Shaping a nanobody against a helix-turn-helix protein

A tryptophan, with its broad indole ring, stands on one helix of this site, which also offers leucines, a tyrosine and an aspartate. The target is a helix-turn-helix domain-containing protein from Gammaproteobacteria, and the binder is a 120-residue nanobody. All structures and outcomes here are computed predictions, not measurements.

Target sequence: MKHINSLSTTVSHLPGPQRLIRICEMLDLLNCSRTTLYRWVISGEFPAPKKRAGRTMGWTVTQYQQWLDNCC

Starting nanobody: QVQLVESGGGLVQAGGSLRLSCAASGFDLSLYTMNWFRRAPGKEREFVAAITASRGNTFYTDSVQGRFTISRDHAKNTVSLQMNSLRPEDTAVYYCAALGIRRGRIHLYWGQGTRVTVSA

Modelled complex:
């Protein structure tokens, strides 16, 4: 659910929040099991997700992009 | 043998539309998560959109959400990017990429790119 402040006139160039790709979304993008993704993160073959207070939040789109550019 | 070829780029006025296409030969696109990326002059390549292999779910970067639509045509073995309400900041070379993971191995193919120029 998003709230748009109706008092704001135009919001066109604000830095967007870094939208995180959640674990379920990343599993879908990669078409792999949760166990496979977890093992790749531990082994360093896939980037570590962002965490907040010890909780896994997900990956940035930049992490996904950079991984694709550098793999293979 | 294995090839991705983008087409449909060109010069278009702001507010206009273009439809990009990415045709695969030598492999079945339905087995791959298909991505569109773009590279603007002087910038790093950035994610635009994806359509997943397993569920066909779509993902978009925030700046194109609601304006761009990614779709797949199984009969033609293509993926398309319908780009509406184009802006000058959408000017870039657009690349498609096919991502597949089988038996723990990554299979990744990139196209050569198609240029999109959006004039003010």
């Amino acid at each position: 659910m998003k709230h748009i402040n109706s008092l704001s006139t135009t919001v066109s160039h604000l830095p967007g929040p870094q939208r995180l790709i959640r674990i379920c979304e990343m599993l879908d993008l990669l078409n792999c099991s949760r166990t496979t993704l977890y093992r790749w993160v531990i082994s360093g073959e896939f980037p570590a997700p962002k965490k907040r207070a010890g909780r896994t939040m997900g990956w940035t789109v930049t992490q996904y992009q950079q991984w694709l550019d550098n793999c293979c | 043998q294995v090839q991705l070829v983008e087409s449909g780029g060109g010069l278009v006025q702001a507010g206009g539309s273009l439809r990009l296409s990415c045709a695969a030969s030598g492999f079945d696109l339905s087995l791959y998560t298909m991505n569109w990326f773009r590279r603007a002059p002087g910038k790093e390549r950035e994610f635009v959109a994806a359509i997943t292999a397993s569920r066909g779910n779509t993902f978009y970067t925030d700046s194109v959400q609601g304006r761009f639509t990614i779709s797949r045509d199984h009969a033609k073995n293509t993926v398309s990017l319908q780009m509406n309400s184009l802006r000058p900041e959408d000017t870039a070379v657009y690349y498609c990429a096919a991502l597949g993971i089988r038996r723990g191995r990554i299979h990744l193919y990139w196209g050569q790119g198609t240029r999109v120029t959006v004039s003010a």

Numbering is sequential along each chain, not by antibody convention, and residues belong to the binder unless assigned to the target. Each variant is built on the incumbent, the best design so far.

Problem: How would alanine 50 to methionine in CDR2, with isoleucine 101 to methionine and glycine 104 to lysine in CDR3, fare against the incumbent?

Solution: Likely worse. Met50 gains packing against target Leu29 and Tyr64, but Met101 loses target Leu30, and Lys104 only grazes target Trp40. No single substitution can be blamed.

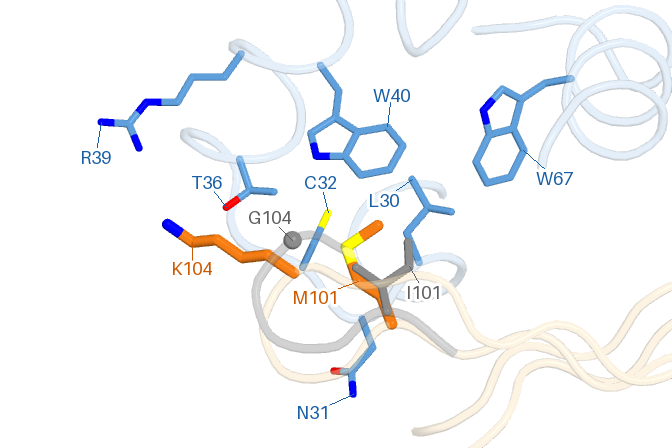
Isoleucine 101 to methionine and glycine 104 to lysine near target Leu30 and Trp40, with old side chains gray, new ones orange and target residues blue. Each close-up shows one of several predicted models, with close polar atoms joined by dashes; the text goes by what most predictions agree on, which may be fewer bonds.

Problem: Would asparagine 35 to tyrosine in CDR1, with serine 54 to aspartate and phenylalanine 59 to tyrosine in CDR2, help or hurt?

Solution: They are predicted to hurt greatly. Tyr35 still hydrogen-bonds to target Tyr64, and Tyr59 bonds to target Asp28, but position 54 loses its bond to that aspartate and the pose shifts. The two carboxylates may repel.

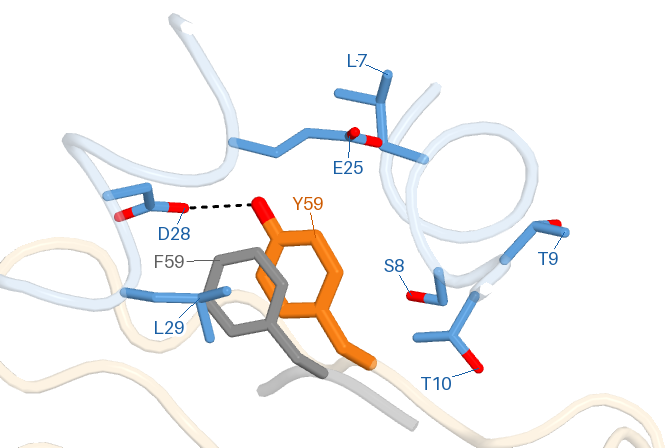
Phenylalanine 59 to tyrosine near target Glu25, Asp28 and Leu29.

Problem: Is a variant with phenylalanine 59 to tyrosine and, in CDR3, leucine 108 to aspartate worse than the incumbent?

Solution: Yes, it is modelled as far worse. Tyr59 gains contacts, but Asp108 leaves target Leu68 for target Cys71. Placing a charge where two leucines meet is probably costly.

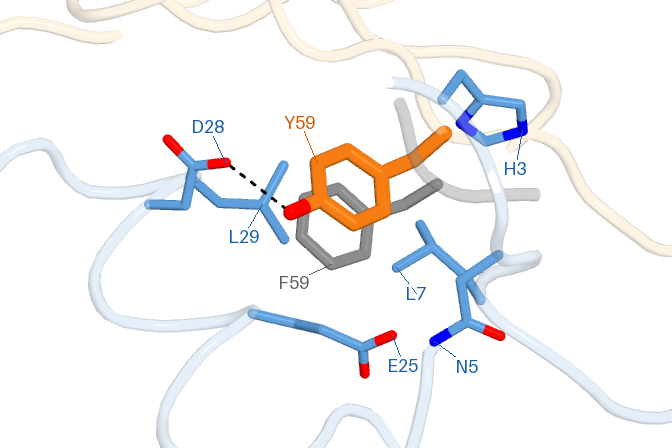
Phenylalanine 59 to tyrosine near target Leu7, Glu25 and Asp28.

Problem: Is binding increased, decreased or unchanged by asparagine 35 to glycine, arginine 55 to serine, isoleucine 101 to leucine and isoleucine 106 to threonine?

Solution: Predicted binding is sharply decreased. Ser55 hydrogen-bonds to target Asp28, but Gly35 loses target Tyr64. In CDR3, Leu101 gives up target Leu30, and Thr106 loses target Trp40, Trp67 and Cys71.

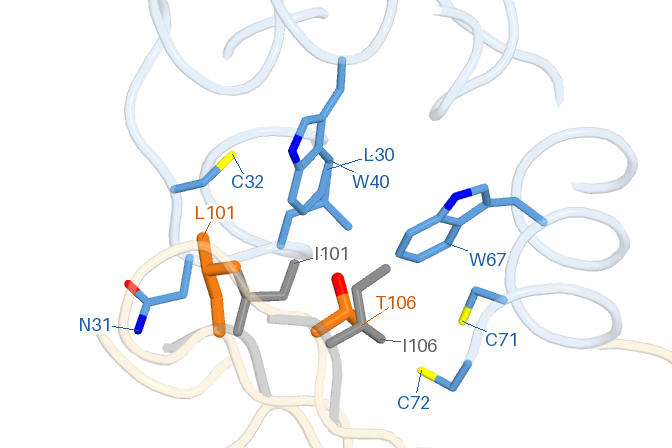
Isoleucine 106 to threonine and isoleucine 101 to leucine near target Trp40 and Trp67.

Problem: Would asparagine 35 to glycine with leucine 108 to tryptophan make binding weaker or stronger?

Solution: Much weaker, the prediction says, and no reliable pose emerges. Glycine cannot supply asparagine's side-chain bond to target Tyr64, and tryptophan may crowd target Leu68.

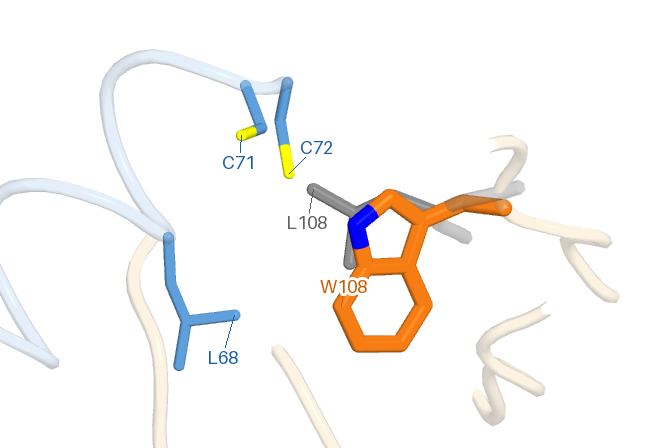
Leucine 108 to tryptophan near target Leu68, Cys71 and Cys72.

Problem: Were the binder to carry threonine 52 to serine in CDR2 and isoleucine 106 to leucine, how would it fare?

Solution: Likely far worse. Ser52 keeps the bond to target Asp28 but loses target Leu29, plausibly for want of a methyl group. Leu106 trades target Cys71 and Cys72 for target Leu30, and framework Arg45 loses its salt bridge to target Asp69.

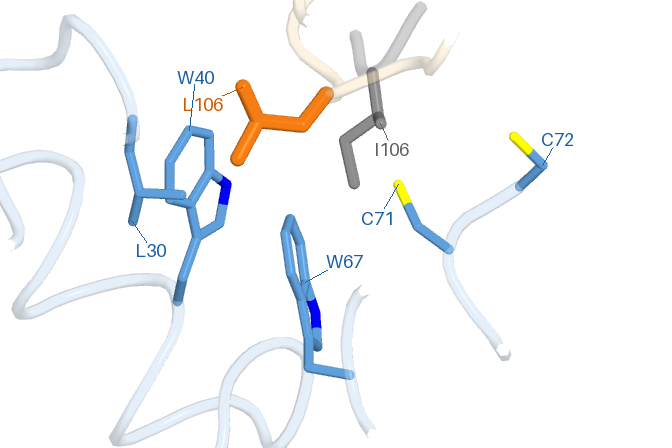
Isoleucine 106 to leucine near target Leu30, Trp40 and Trp67.

Problem: Would threonine 52 to asparagine with isoleucine 101 to proline help or hurt?

Solution: They are expected to hurt. Asn52 loses target Leu29, while Pro101 leaves target Leu30 and Trp40 for target Asn31. Both give up hydrophobic contact, a plausible cause.

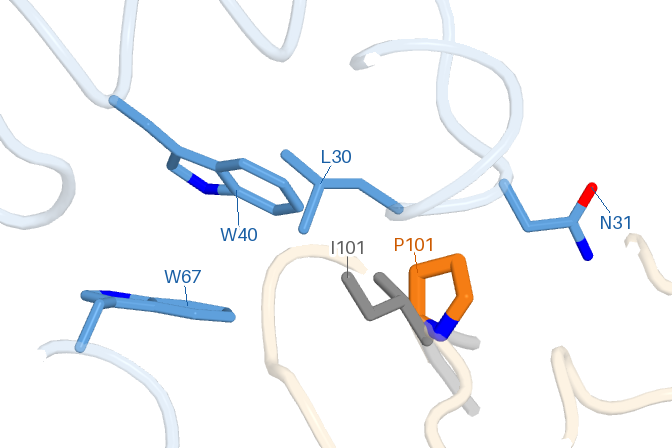
Isoleucine 101 to proline near target Leu30, Asn31 and Trp40.

Problem: Is binding worse with threonine 33 to methionine, asparagine 35 to methionine, alanine 50 to tyrosine and serine 54 to glycine?

Solution: Yes, far worse by prediction, with no trustworthy pose to explain it. The replaced Thr33, Asn35 and Ser54 hydrogen-bond to target Leu29, Tyr64 and Asp28 respectively, roles that methionine and glycine probably cannot fill.

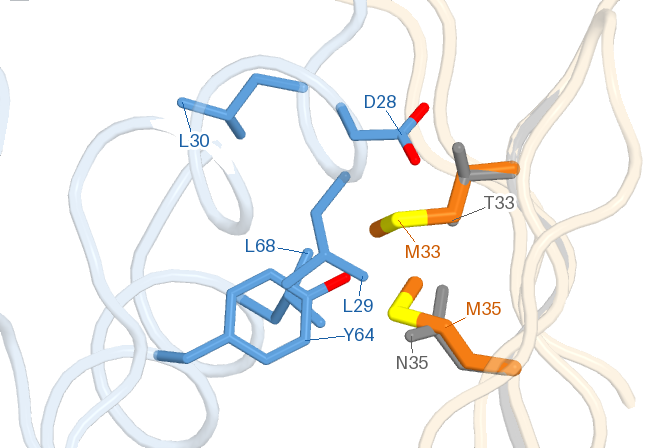
Threonine 33 to methionine and asparagine 35 to methionine, laid onto the earlier pose near target Leu29 and Tyr64.

Problem: Do threonine 33 to tryptophan and leucine 108 to tryptophan leave binding increased, decreased or unchanged?

Solution: Computed binding is greatly decreased, and the binder cannot be placed reliably. The bulky rings may not fit where Thr33 meets target Leu29 and Leu108 meets target Leu68.

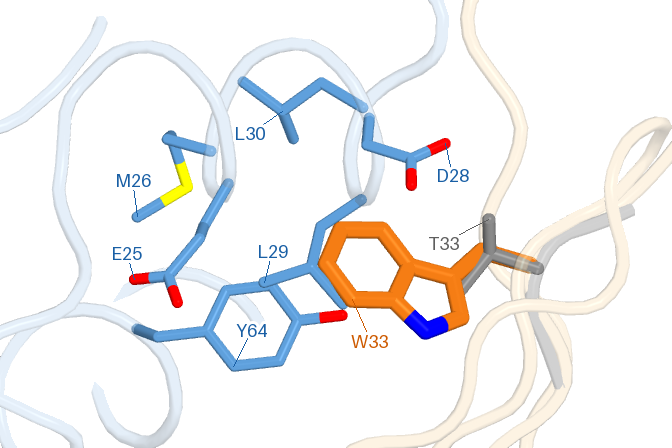
Threonine 33 to tryptophan, laid onto the earlier pose near target Asp28 and Leu29.

Problem: Would isoleucine 101 to threonine with isoleucine 106 to valine make binding weaker or stronger?

Solution: Stronger, the prediction says, and this variant becomes the incumbent. Thr101 keeps target Trp40, adds target Cys32 and now hydrogen-bonds to the backbone of target Leu30. Val106 retains target Trp40 and Trp67 while releasing target Cys71 and Cys72. The new hydroxyl may help by satisfying a backbone group, though neither substitution is tested alone.

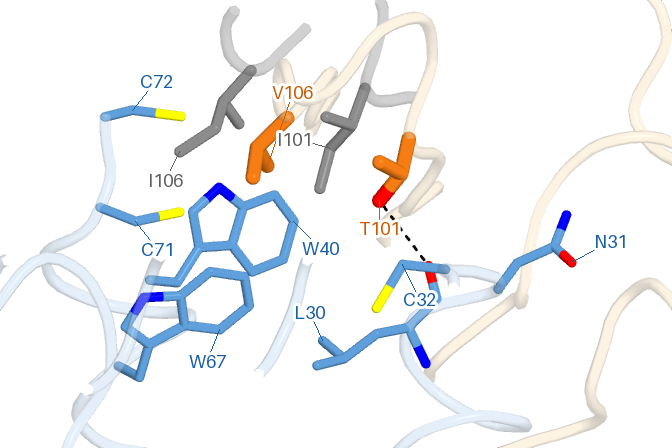
Isoleucine 106 to valine and isoleucine 101 to threonine near target Leu30, Trp40 and Trp67.

Problem: How would serine 54 to arginine, threonine 58 to arginine and, in CDR3, leucine 99 to phenylalanine fare against this incumbent?

Solution: Likely worse. Arg54 loses the bond to target Asp28, Phe99 loses target Tyr64, and position 58 still has no lasting contact. The pose shifts and Thr101 loses its backbone bond, perhaps because the ring displaces CDR3.

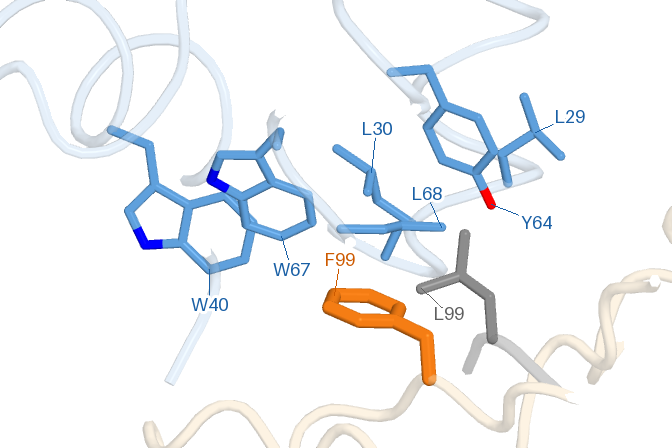
Leucine 99 to phenylalanine near target Tyr64, Trp67 and Leu68.

Problem: Would leucine 31 to arginine, threonine 52 to leucine and threonine 58 to valine help or hurt?

Solution: They are predicted to hurt badly. Positions 31 and 58 remain marginal. Leu52 preserves the packing but cannot hydrogen-bond to target Asp28, and Asn57 loses its bond there too, suggesting that threonine's hydroxyl matters.

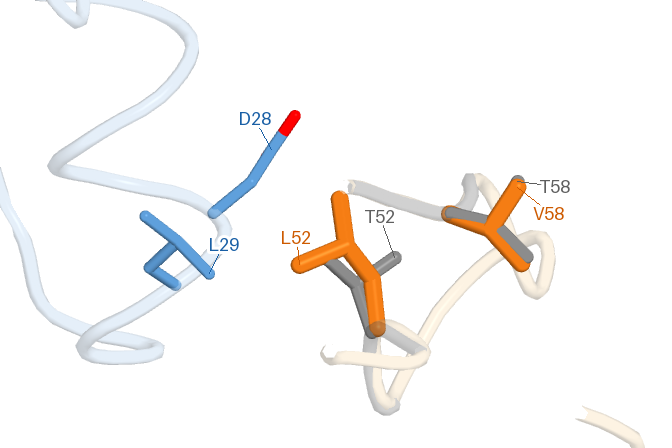
Threonine 52 to leucine and threonine 58 to valine near target Asp28 and Leu29, with the old binder laid onto the new pose.

Problem: Is a variant with asparagine 35 to arginine, leucine 99 to isoleucine and threonine 101 to serine worse than the incumbent?

Solution: Yes, it is modelled as far worse. Without a dependable pose the cause is uncertain, but a long, charged arginine may not fit where Asn35 bonds to target Tyr64.

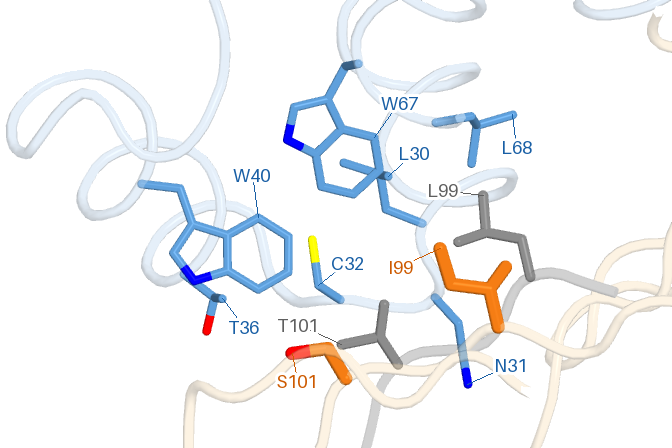
Leucine 99 to isoleucine and threonine 101 to serine near target Leu30, Trp40 and Trp67.

Problem: Is binding increased, decreased or unchanged by alanine 50 to tyrosine, threonine 52 to tyrosine, asparagine 57 to tryptophan and threonine 101 to methionine?

Solution: Predicted binding is steeply decreased, with no credible pose. Three aromatics may overfill CDR2 around target Asp28 and Leu29, and methionine lacks the hydroxyl that Thr101 offers target Leu30.

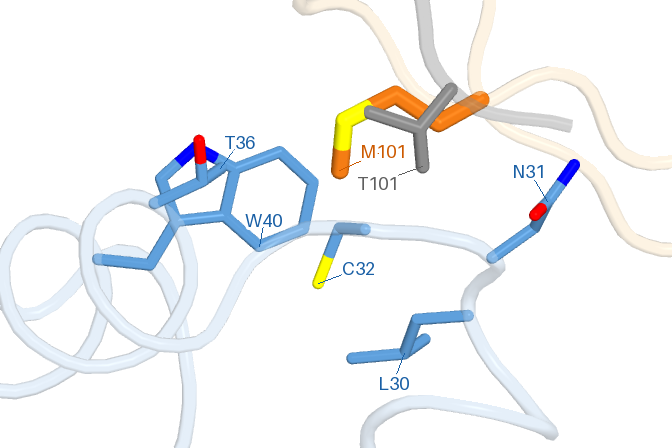
Threonine 101 to methionine near target Leu30, Cys32 and Trp40.

Problem: Would arginine 55 to histidine with leucine 99 to phenylalanine make binding weaker or stronger?

Solution: It is expected to be weaker. His55 adds a hydrogen bond to target Asp28, but Phe99 loses target Tyr64 and Val106 loses target Trp67. Both Phe99 variants share these losses, suggesting that leucine fits this hydrophobic patch better.

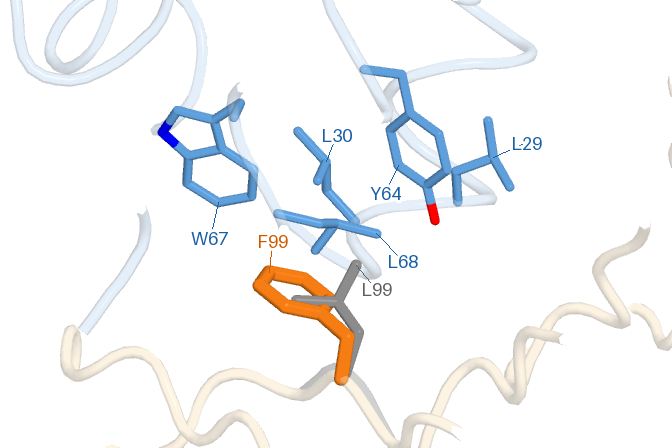
Leucine 99 to phenylalanine near target Leu30, Tyr64 and Trp67.

Problem: Were the binder to carry serine 54 to arginine, arginine 55 to histidine and glycine 100 to threonine, how would it fare?

Solution: Likely better, and all three are carried forward. The pose shifts, and Thr100 hydrogen-bonds to target Asn31, whereas glycine has no stable contact. Arg54 surrenders the bond to target Asp28, but His55 supplies one and Thr33 bonds to that residue's backbone. Arg54 and His55 each appear earlier only alongside Phe99, so Thr100 cannot claim sole credit.

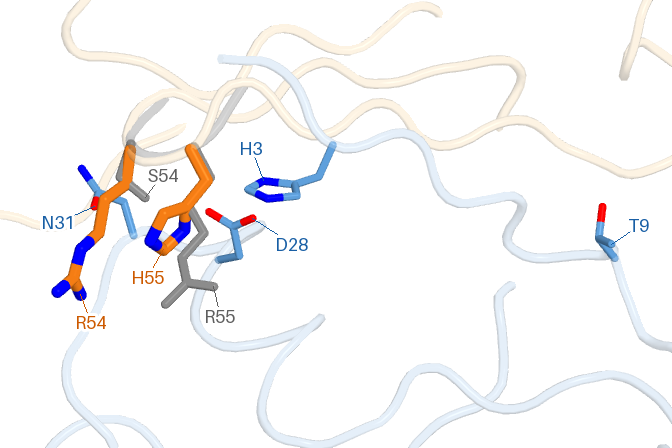
Arginine 55 to histidine and serine 54 to arginine near target Asp28 and Asn31.

Problem: Would leucine 31 to glycine, threonine 58 to arginine, arginine 102 to leucine and valine 106 to proline help or hurt?

Solution: They are predicted to help, giving a new incumbent. Gly31 bonds through its backbone to target Asn31, which leucine only brushes. Arg58 and Leu102 make no lasting contact. Pro106 keeps valine's current partners, target Trp40, Trp67, Cys71 and Cys72, while Gly104 gains a backbone bond to target Arg39. Proline may steady the loop.

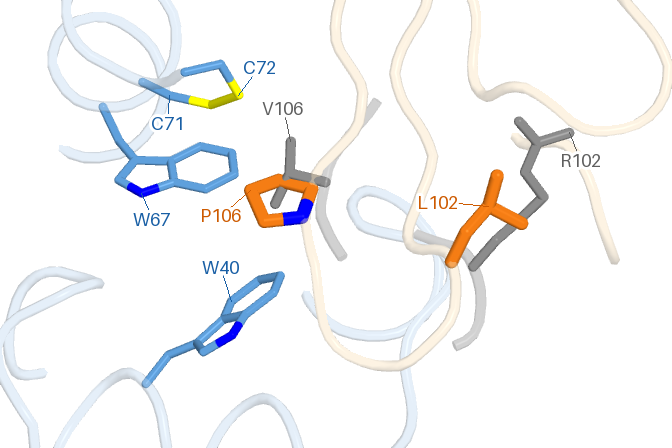
Valine 106 to proline and arginine 102 to leucine, with target Trp40, Trp67, Cys71 and Cys72.

This last variant is the best overall, with a confidently modelled interface and far better predicted binding than the start. It carries Gly31, Arg54, His55, Arg58, Thr100, Thr101, Leu102 and Pro106.

Final sequence: QVQLVESGGGLVQAGGSLRLSCAASGFDLSGYTMNWFRRAPGKEREFVAAITARHGNRFYTDSVQGRFTISRDHAKNTVSLQMNSLRPEDTAVYYCAALTTLRGRPHLYWGQGTRVTVSA

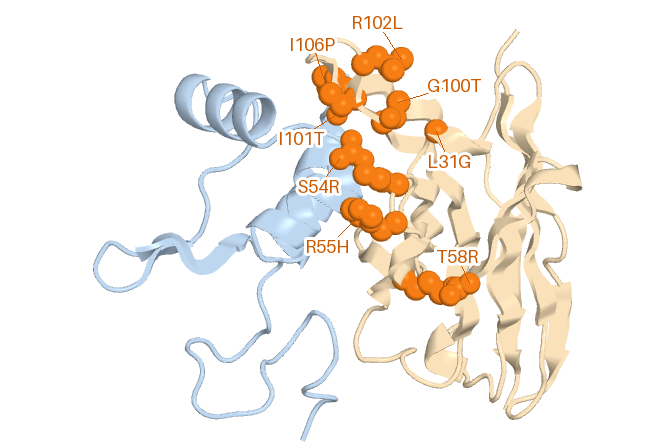
The final complex, target pale blue and binder pale orange, with side chains that differ from the start as orange spheres.

The predictions favor compact polar groups along target Asp28 to Asn31: Thr52, His55 and Asn57 at the aspartate, Thr33 and Thr101 at the backbone, and Thr100 and the Gly31 backbone at the asparagine. They also favor keeping Asn35 against target Tyr64.

For target Trp40, Trp67 and Leu68, they favor modest aliphatic side chains, as in Leu99, Pro106 and Leu108. Framework Phe37, Phe47 and Trp110 cover the target helix from Val61 to Leu68, and Arg45 pairs with target Asp69.

Since substitutions always come in groups, the cautions are inferences. The predictions disfavor aromatics at 33, 50, 99 or 108, aspartate at 54 or 108, and replacing Asn35 or Thr52.